Minibinder design against a Nostoc GCN5-related N-acetyltransferase

The target is a GCN5-related N-acetyltransferase from Nostoc.

Target sequence: MEFQLRQANKDDWDFIWSLRVVTMKDMIAQSYGWDENIQRSYAQESLTGKLILVYGVAVGVITFSDWGEQLHLTWLAIVPQMQRQGLGSNLIQYCQQQATKLGKPLTLQVLRNNPAVSLYRRFGFEISEQNTSDKCKDARLMRW

Starting minibinder sequence: QSIRERVYPNGPNGPILRIISAPGRVRLIFTDPQGFRREKTYDFPPGDAAAEQNHIRDFVAEVARERRARQ

The two are predicted to dock like this:
């Protein structure tokens, strides 16, 4: 599936916030609990990221942090309507291509209850051994 | 002036999505150079921007799924 990327800006806030709620709220509530003020702060960081467009329509968000040692995928989310159509796989491949261009490993964190863990494993991500001792924590670090 | 049109071309030979918005109604038209065409009109409570956006995304998802199935 073809997609385009566009730099996010302040006018995208309503979309980014609604995307955070619809894709993350249930998992976070079942994990460490949903605090709306904290989650708004996390979603605000995605204003520095990119919107994912299909046929010109915003359907998701992708945000990286390039801190020097690794490329970190901070958030990747797709509206429910576009899930399970191969877009997620194409976006993971895009992320891997960006890490390869930089010559850096690609990392991300996933909640333990997030079904996307199996998809990341199919694309060669592995759970970090340093995070296996933190089973009482709600998220796992994965690395490619 | 209560009607807005947005046109999203996707490259010089790519498909085109047209979104025609009016209070409580959106008409969506998708075409490609190979003759594929889909068109839908959705009604929703006037002023419900969230409903409008969900209809637009539902249409985009439906078109994308149909086009992928033809490959």
């Amino acid at each position: 599936m073809e997609f385009q990327l566009r730099q996010a800006n302040k006018d995208d806030w309503d979309f980014i916030w609604s995307l955070r709620v619809v894709t993350m709220k249930d998992m976070i509530a079942q994990s460490y609990g949903w605090d709306e003020n904290i989650q708004r702060s996390y979603a605000q960081e995605s204003l520095t990221g990119k919107l994912i467009l299909v046929y010109g329509v915003a359907v998701g968000v992708i945000t990286f942090s390039d801190w020097g040692e690794q490329l970190h995928l901070t958030w990747l989310a797709i509206v429910p309507q576009m899930q399970r159509q191969g877009l997620g796989s194409n976006l993971i491949q895009y992320c891997q291509q960006q890490a390869t261009k930089l010559g850096k490993p690609l990392t991300l964190q996933v909640l333990r209850n997030n079904p996307a863990v199996s998809l990341y494993r199919r694309f060669g991500f592995e759970i970090s051994e340093q995070n296996t001792s933190d089973k009482c924590k709600d998220a796992r670090l994965m690395r490619w | 002036q209560s009607i807005r049109e947005r046109v999203y071309p996707n490259g010089p030979n790519g498909p085109i999505l047209r979104i025609i918005s009016a209070p409580g109604r959106v008409r969506l038209i998708f075409t490609d150079p190979q003759g594929f065409r889909r068109e839908k009109t959705y009604d929703f409570p006037p002023g419900d921007a969230a409903a409008e956006q969900n209809h637009i995304r539902d249409f985009v998802a439906e078109v994308a799924r149909e086009r992928r199935a033809r490959q």

All structures here, and every gain or loss in binding, are computed predictions that no measurement has confirmed.

The first variant combines R57K, V63R and R68E in the binder's helix. Arg57 packs against target Phe15 and Val79 and hydrogen-bonds to the backbone of target Ala58. Val63 grazes target Tyr55, and Arg68 lies against target Gln85, hydrogen-bonding to its backbone. The variant scores far below the starting design, which remains the baseline. No reliable binding pose emerges. The charge reversal at 68 or the long, charged side chain at 63 could be responsible, but the effects cannot be separated.

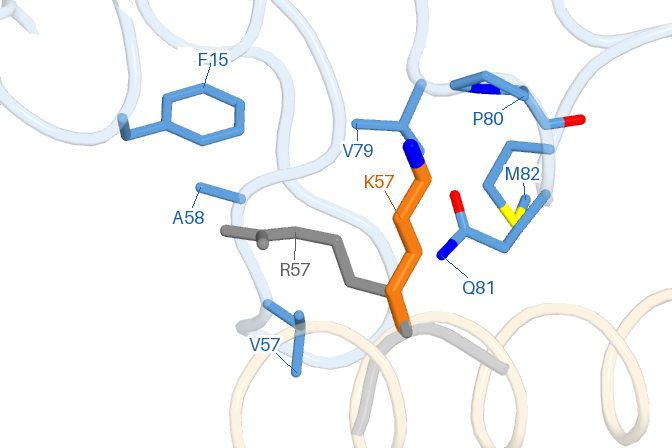
R57K overlaid on the baseline pose near target Phe15, Ala58 and Val79, with the old side chain gray, the new one orange and target residues blue. Here and below, any dashes link polar atoms that lie close in one sampled model; the description keeps to bonds found in a majority of the models.

Next come L17A, I56N and A64I. Binder Leu17, on the second strand, rests against target Tyr55. In the binder's helix, Ile56 meets target Val57, while Ala64 only brushes target Met1, Tyr55, Met82 and Gln85. This combination scores far below the baseline and cannot be placed on the target with confidence. Shrinking Leu17 and making position 56 polar both remove hydrophobic surface, which may mask any effect of isoleucine at 64.

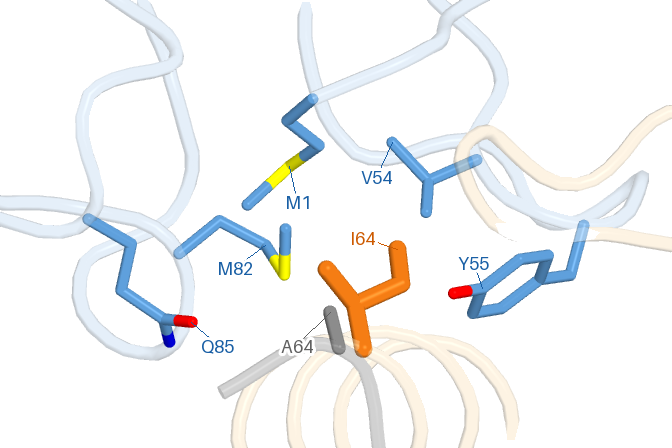
A64I overlaid on the baseline pose among target Met1, Tyr55, Met82 and Gln85.

F30W enlarges an aromatic residue on the binder's third strand, where Phe30 packs against target Tyr55. The result is far below the baseline, with no dependable pose. The larger indole ring probably does not fit among the binder side chains that surround this tyrosine.

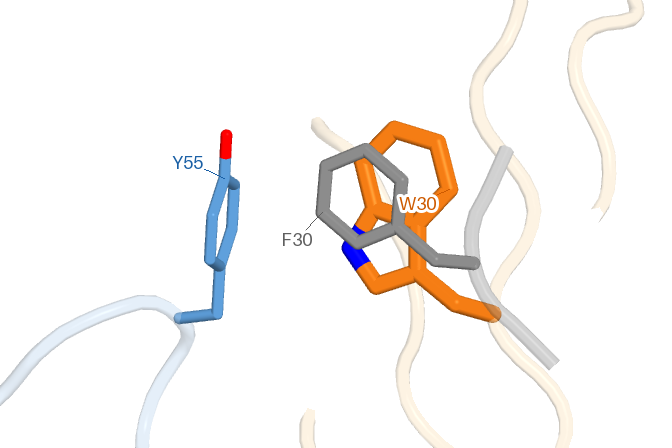
F30W beside target Tyr55.

A64G removes the methyl group with which binder Ala64 lightly touches target Met1, Tyr55, Met82 and Gln85. It scores far below the baseline, and the model finds no convincing complex. Glycine offers no side chain for packing and tends to destabilize helices, and either effect could explain the drop.

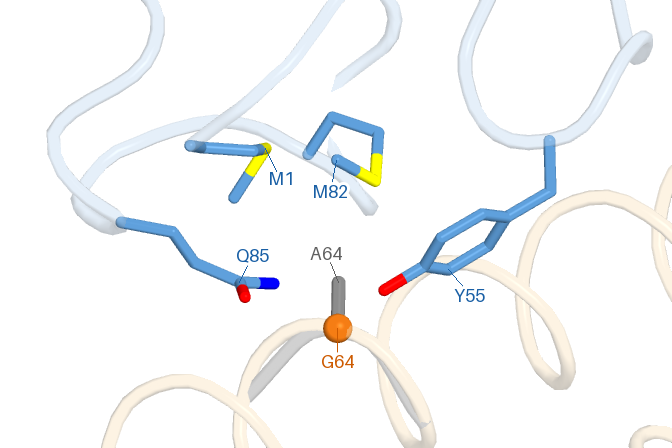
A64G overlaid on the baseline pose near target Met1, Tyr55, Met82 and Gln85.

R65Q replaces a helix arginine of the binder whose backbone hydrogen-bonds to target Gln85. The variant scores below the baseline. Gln65 makes only slight contact with that residue, and the hydrogen bond is gone. Since the bond came from the binder's main chain, the side-chain change may act indirectly, by shifting how the helix sits.

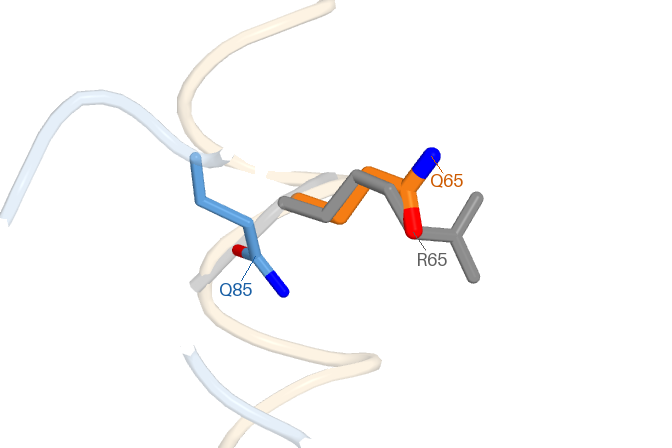
R65Q beside target Gln85.

N10Y, P15S and L17W alter binder residues that all lean on target Tyr55: Asn10 and Pro15 from a loop, and Leu17 from the strand that follows. Together they score far below the baseline and yield no trustworthy pose. The added aromatic rings may crowd the tyrosine, and losing proline may loosen the loop.

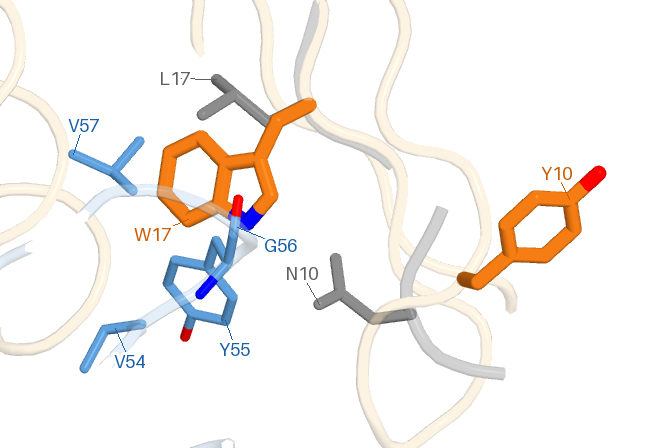
N10Y and L17W overlaid on the baseline pose near target Val54, Tyr55, Gly56 and Val57.

V60L lengthens a side chain in the binder's helix that sits against target Val54 and Val57. Although chemically conservative, the mutation scores far below the baseline, and the binder has no well-defined placement. The fit against these target strand residues appears to be tight, with little room for an extra carbon.

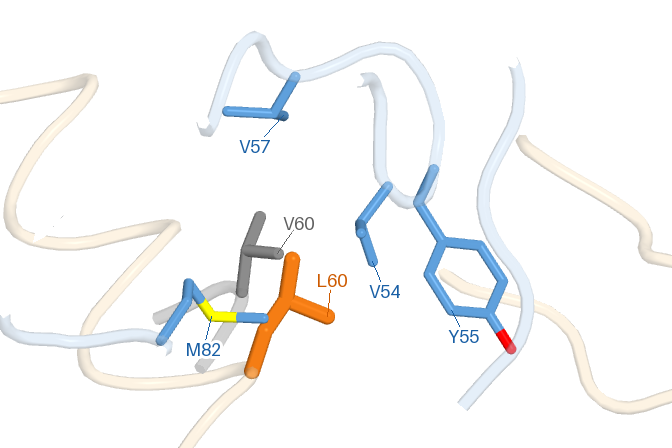
V60L near target Val54, Tyr55, Val57 and Met82.

A64P puts proline in place of binder Ala64, with its faint contacts to target Met1, Tyr55, Met82 and Gln85. The score falls far below the baseline, and no credible pose is found. Proline lacks the amide hydrogen needed for helical hydrogen bonding, so it probably distorts the helix that forms much of the interface.

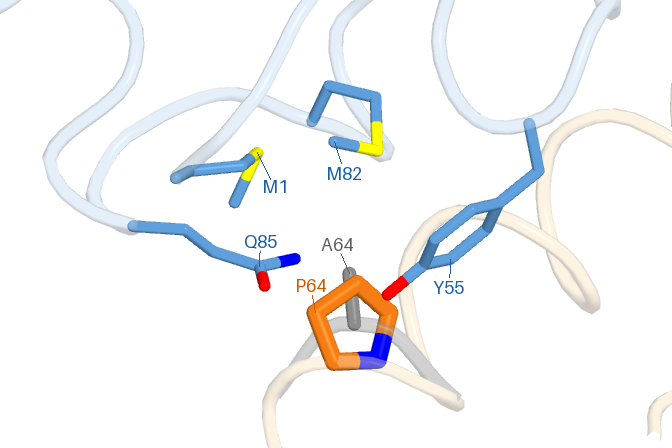
A64P overlaid on the baseline pose near target Met1, Tyr55, Met82 and Gln85.

A61S adds a hydroxyl to binder Ala61, which packs against target Gln81 and hydrogen-bonds through its backbone to target Gln85. It scores about level with the baseline and is not carried forward. Ser61 keeps the packing and hydrogen-bonds to Gln85 and to the backbone of Gln81. The polar contacts may only just repay the cost of taking the hydroxyl out of water and of serine's lower helix propensity.

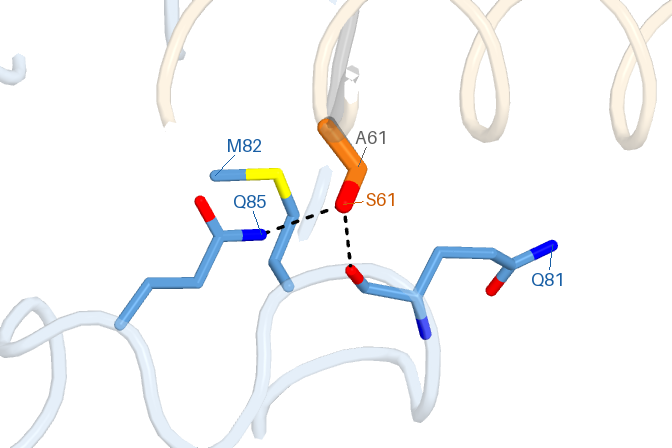
A61S beside target Gln81, Met82 and Gln85.

A64V places a branched hydrophobic side chain where binder Ala64 hardly reaches target Met1, Tyr55, Met82 and Gln85. This variant scores above the baseline and replaces it. Val64 packs against Met1 and Tyr55, and binder Tyr8 also gains contact with target Tyr55. Valine likely fills space that alanine leaves empty, while keeping the helix intact in a way glycine and proline may not.

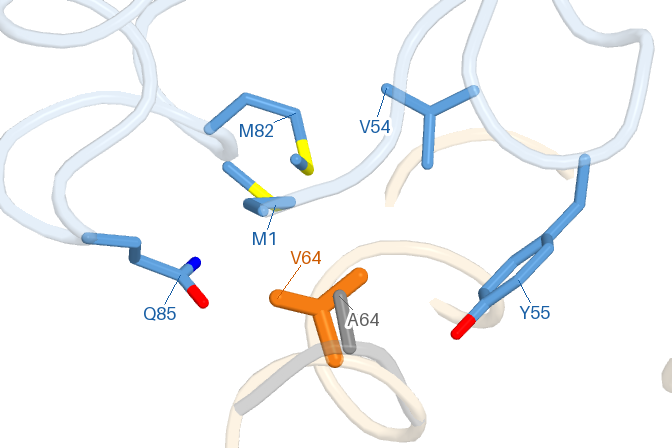
A64V among target Met1, Val54, Tyr55, Met82 and Gln85.

On this baseline, Y8D, V64L and R67G are made together. Tyr8, on the binder's first strand, contacts target Tyr55 and Gly56. Binder Val64 contacts target Met1 and Tyr55, and binder Arg67 hydrogen-bonds to that same tyrosine. The variant lands far below the baseline, without a reliable pose. It gives up an aromatic ring and a hydrogen-bonding side chain around Tyr55 and adds a helix glycine, so it says little about leucine at 64.

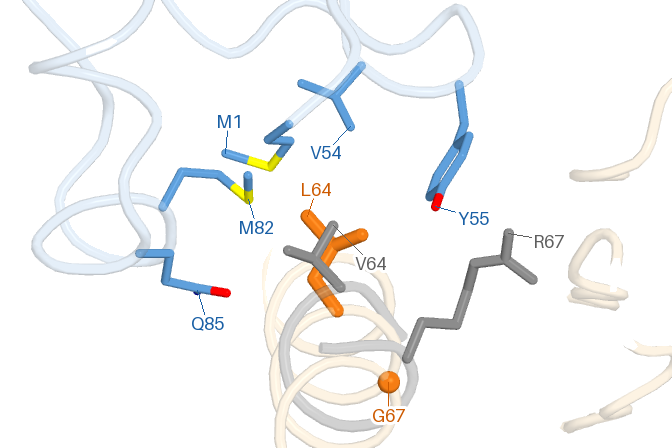
V64L and R67G overlaid on the baseline pose near target Met1, Tyr55 and Met82.

Another variant carries P15M, D58H and R68H. Binder Pro15 touches target Tyr55, while binder Asp58 and Arg68 hydrogen-bond to target Gln81 and the backbone of target Gln85, respectively. It scores far below the baseline, and its placement is uncertain. Histidine may be too short to replace arginine at 68, although the other mutations could matter as much.

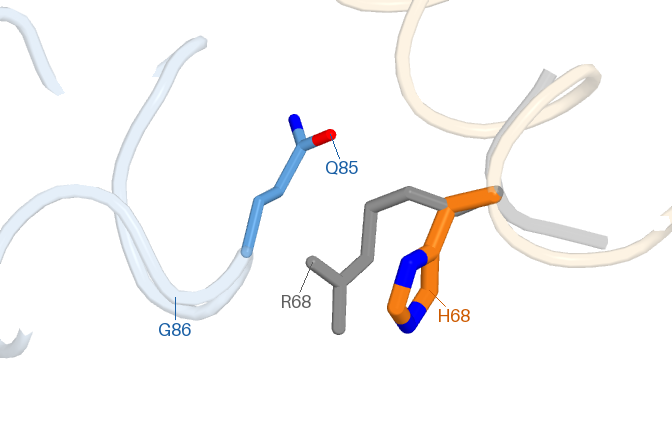
R68H overlaid on the baseline pose near target Gln85 and Gly86.

N54Q, V60I and A61D all lie in the binder's helix. In the current baseline, Asn54 skims target Gln81, Val60 packs against target Val54 and Val57, and Ala61 sits against target Gln81. The set scores far below the baseline, with no convincing bound arrangement. Extra bulk at 60 would fit the V60L result, but pressing a charged aspartate against the target at 61 is also a plausible cause.

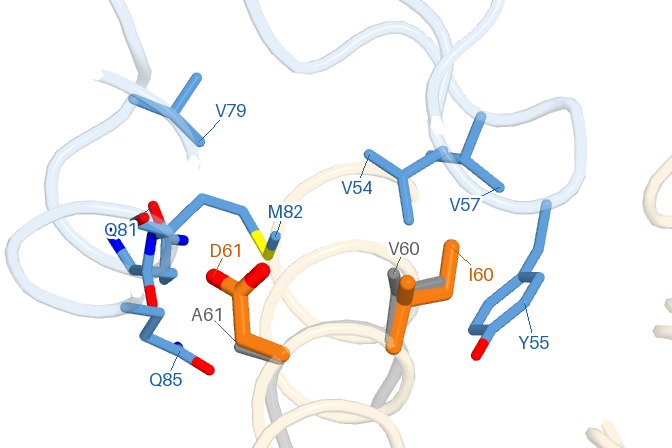
V60I and A61D overlaid on the baseline pose near target Val54, Val57, Gln81 and Gln85.

R57L exchanges a charged binder residue for a hydrophobic one. Arg57 lies against target Phe15 and Val79 and hydrogen-bonds to the backbone of target Ala58. The mutation scores above the baseline and is carried forward with Val64. Leu57 packs against target Val79 and Gln81, giving up Phe15 and the hydrogen bond. Elsewhere, binder Val63 now packs against target Tyr55, while binder Tyr8 loses that contact and binder Asp58 loses its bond to target Gln81. Leucine may suit this partly nonpolar patch because it covers Val79 without partly burying a charge.

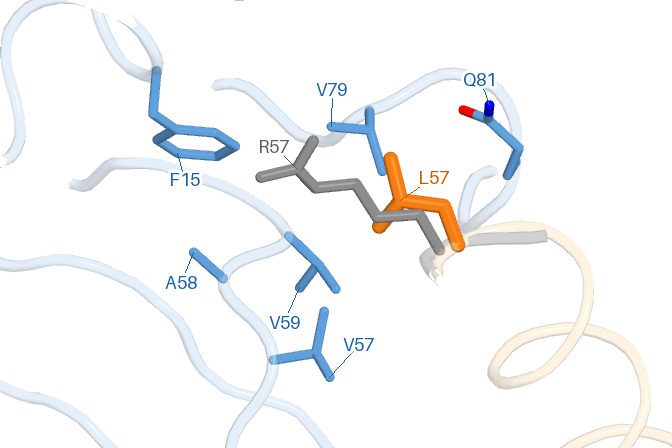
R57L near target Phe15, Ala58, Val79 and Gln81.

V64Q introduces a polar amide where binder Val64 packs against target Met1 and Tyr55. It scores below the baseline. Gln64 keeps both contacts and adds a hydrogen bond to Tyr55, so the contacts alone do not explain the loss. Removing water from an amide in these hydrophobic surroundings may cost more than the bond returns.

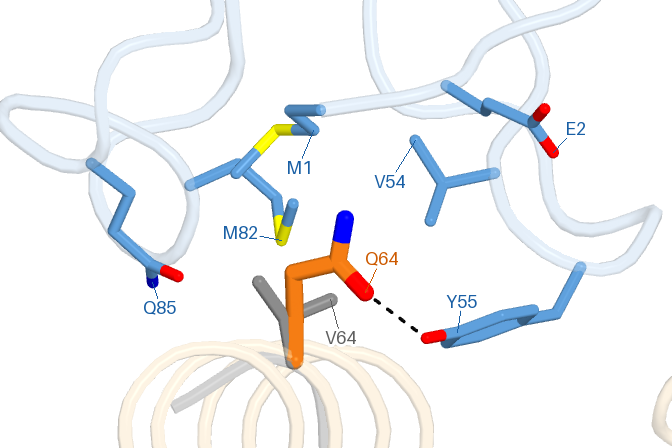
V64Q among target Met1, Val54, Tyr55 and Met82.

I19P, I56L and V64I are tested as a group. Ile19, on the binder's second strand, is in marginal contact with target Val57. Binder Ile56 packs against that valine, and binder Val64 against target Met1 and Tyr55. The group scores far below the baseline. Pro19 has no persistent target contact, Leu56 still meets Val57, and Ile64 extends its packing to target Met82, but binder Val60 loses touch with target Val54. Proline may disrupt the strand and shift the helix beside it, though no mutation is isolated here.

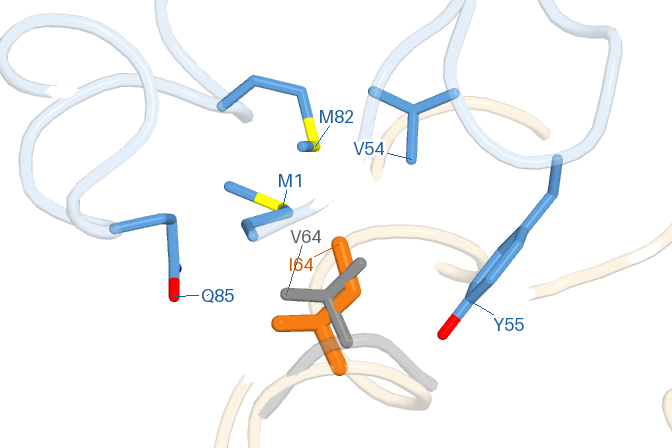
V64I among target Met1, Val54, Tyr55 and Met82.

L28V shortens a residue on the binder's third strand that has no lasting contact with the target. The score is essentially unchanged, and the baseline keeps Leu28. Val28 also stays clear of the target, and the strand seems to tolerate either hydrophobic residue.

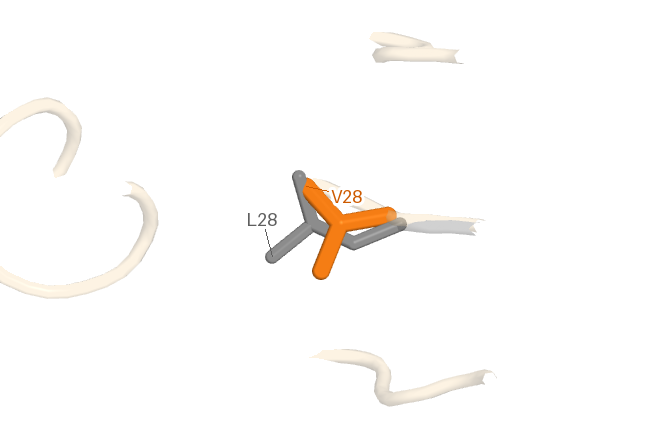
L28V, with no target residue close enough to be drawn.

N10Q, V64F and R68K change the binder's loop and helix together. Asn10 rests against target Tyr55, Val64 contacts target Met1 and Tyr55, and Arg68 hydrogen-bonds to the backbone of target Gln85. The variant scores above the baseline, and all three mutations are kept. Gln10 and Lys68 preserve their predecessors' contacts, while binder Pro15 no longer packs against target Tyr55. Phe64 leaves Met1 and spreads across target Glu2, Val54, Tyr55, Met82 and Gln85. That broader packing is a plausible source of the gain, but no variant separates it from the other mutations.

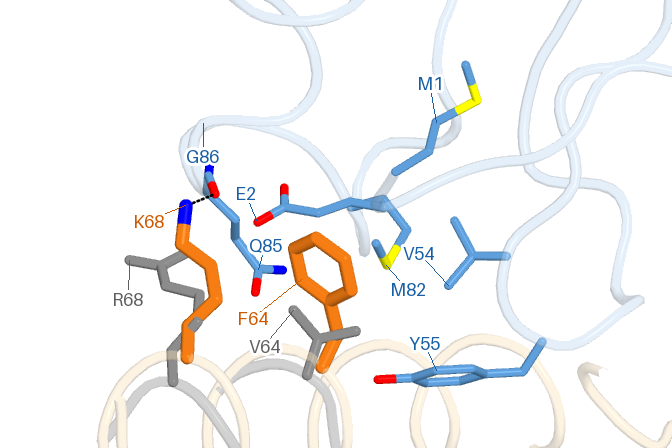
V64F and R68K near target Glu2, Val54, Tyr55, Met82 and Gln85.

This variant is the best design overall. It differs from the starting design by N10Q, R57L, A64F and R68K and scores far above it, with a confidently predicted interface.

Final sequence: QSIRERVYPQGPNGPILRIISAPGRVRLIFTDPQGFRREKTYDFPPGDAAAEQNHILDFVAEVFRERKARQ

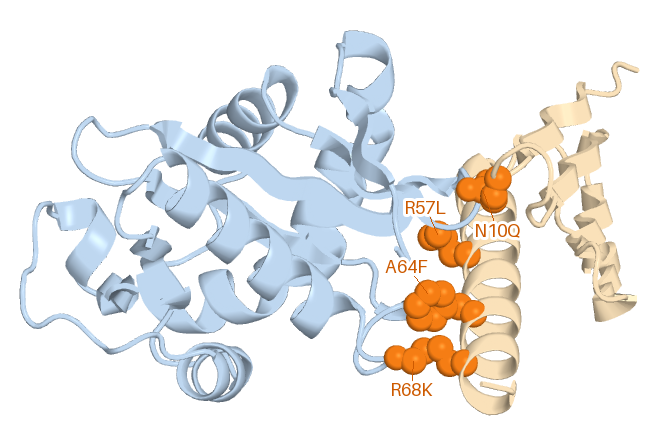
The whole final complex, with the target pale blue, the binder pale orange and the side chains that differ from the start as orange spheres.

The predictions favor a binder that surrounds target Tyr55 and lays a helix across target Val54, Val57, Val79, Gln81, Met82 and Gln85. Binder Gln10, Leu17, Phe30, Val63 and Phe64 pack around the tyrosine, Arg67 hydrogen-bonds to it, and Tyr8 covers the neighboring target Gly56. Binder position 64 favors a hydrophobic side chain larger than alanine: valine helps on its own, and phenylalanine is present in the best design. At binder position 57, leucine is preferred to arginine against target Val79 and Gln81. Binder Ile56 and Val60 provide aliphatic packing against target Val57, with Val60 also reaching Val54.

Along the target's glutamines, the predictions favor a small residue at binder position 61, either alanine or serine, and arginine over glutamine at 65. The best design also retains hydrogen bonds from binder Asn54 to target Gln81 and from binder Lys68 to the backbone of target Gln85, a role arginine can fill too.

The substitutions to avoid in the binder are tryptophan at 30, leucine at 60, and glycine or proline at 64, where glutamine also trails valine. Added hydrogen bonds at 61 and 64 bring no predicted gain in binding, so well-fitted hydrophobic packing appears to be the more productive route on this surface.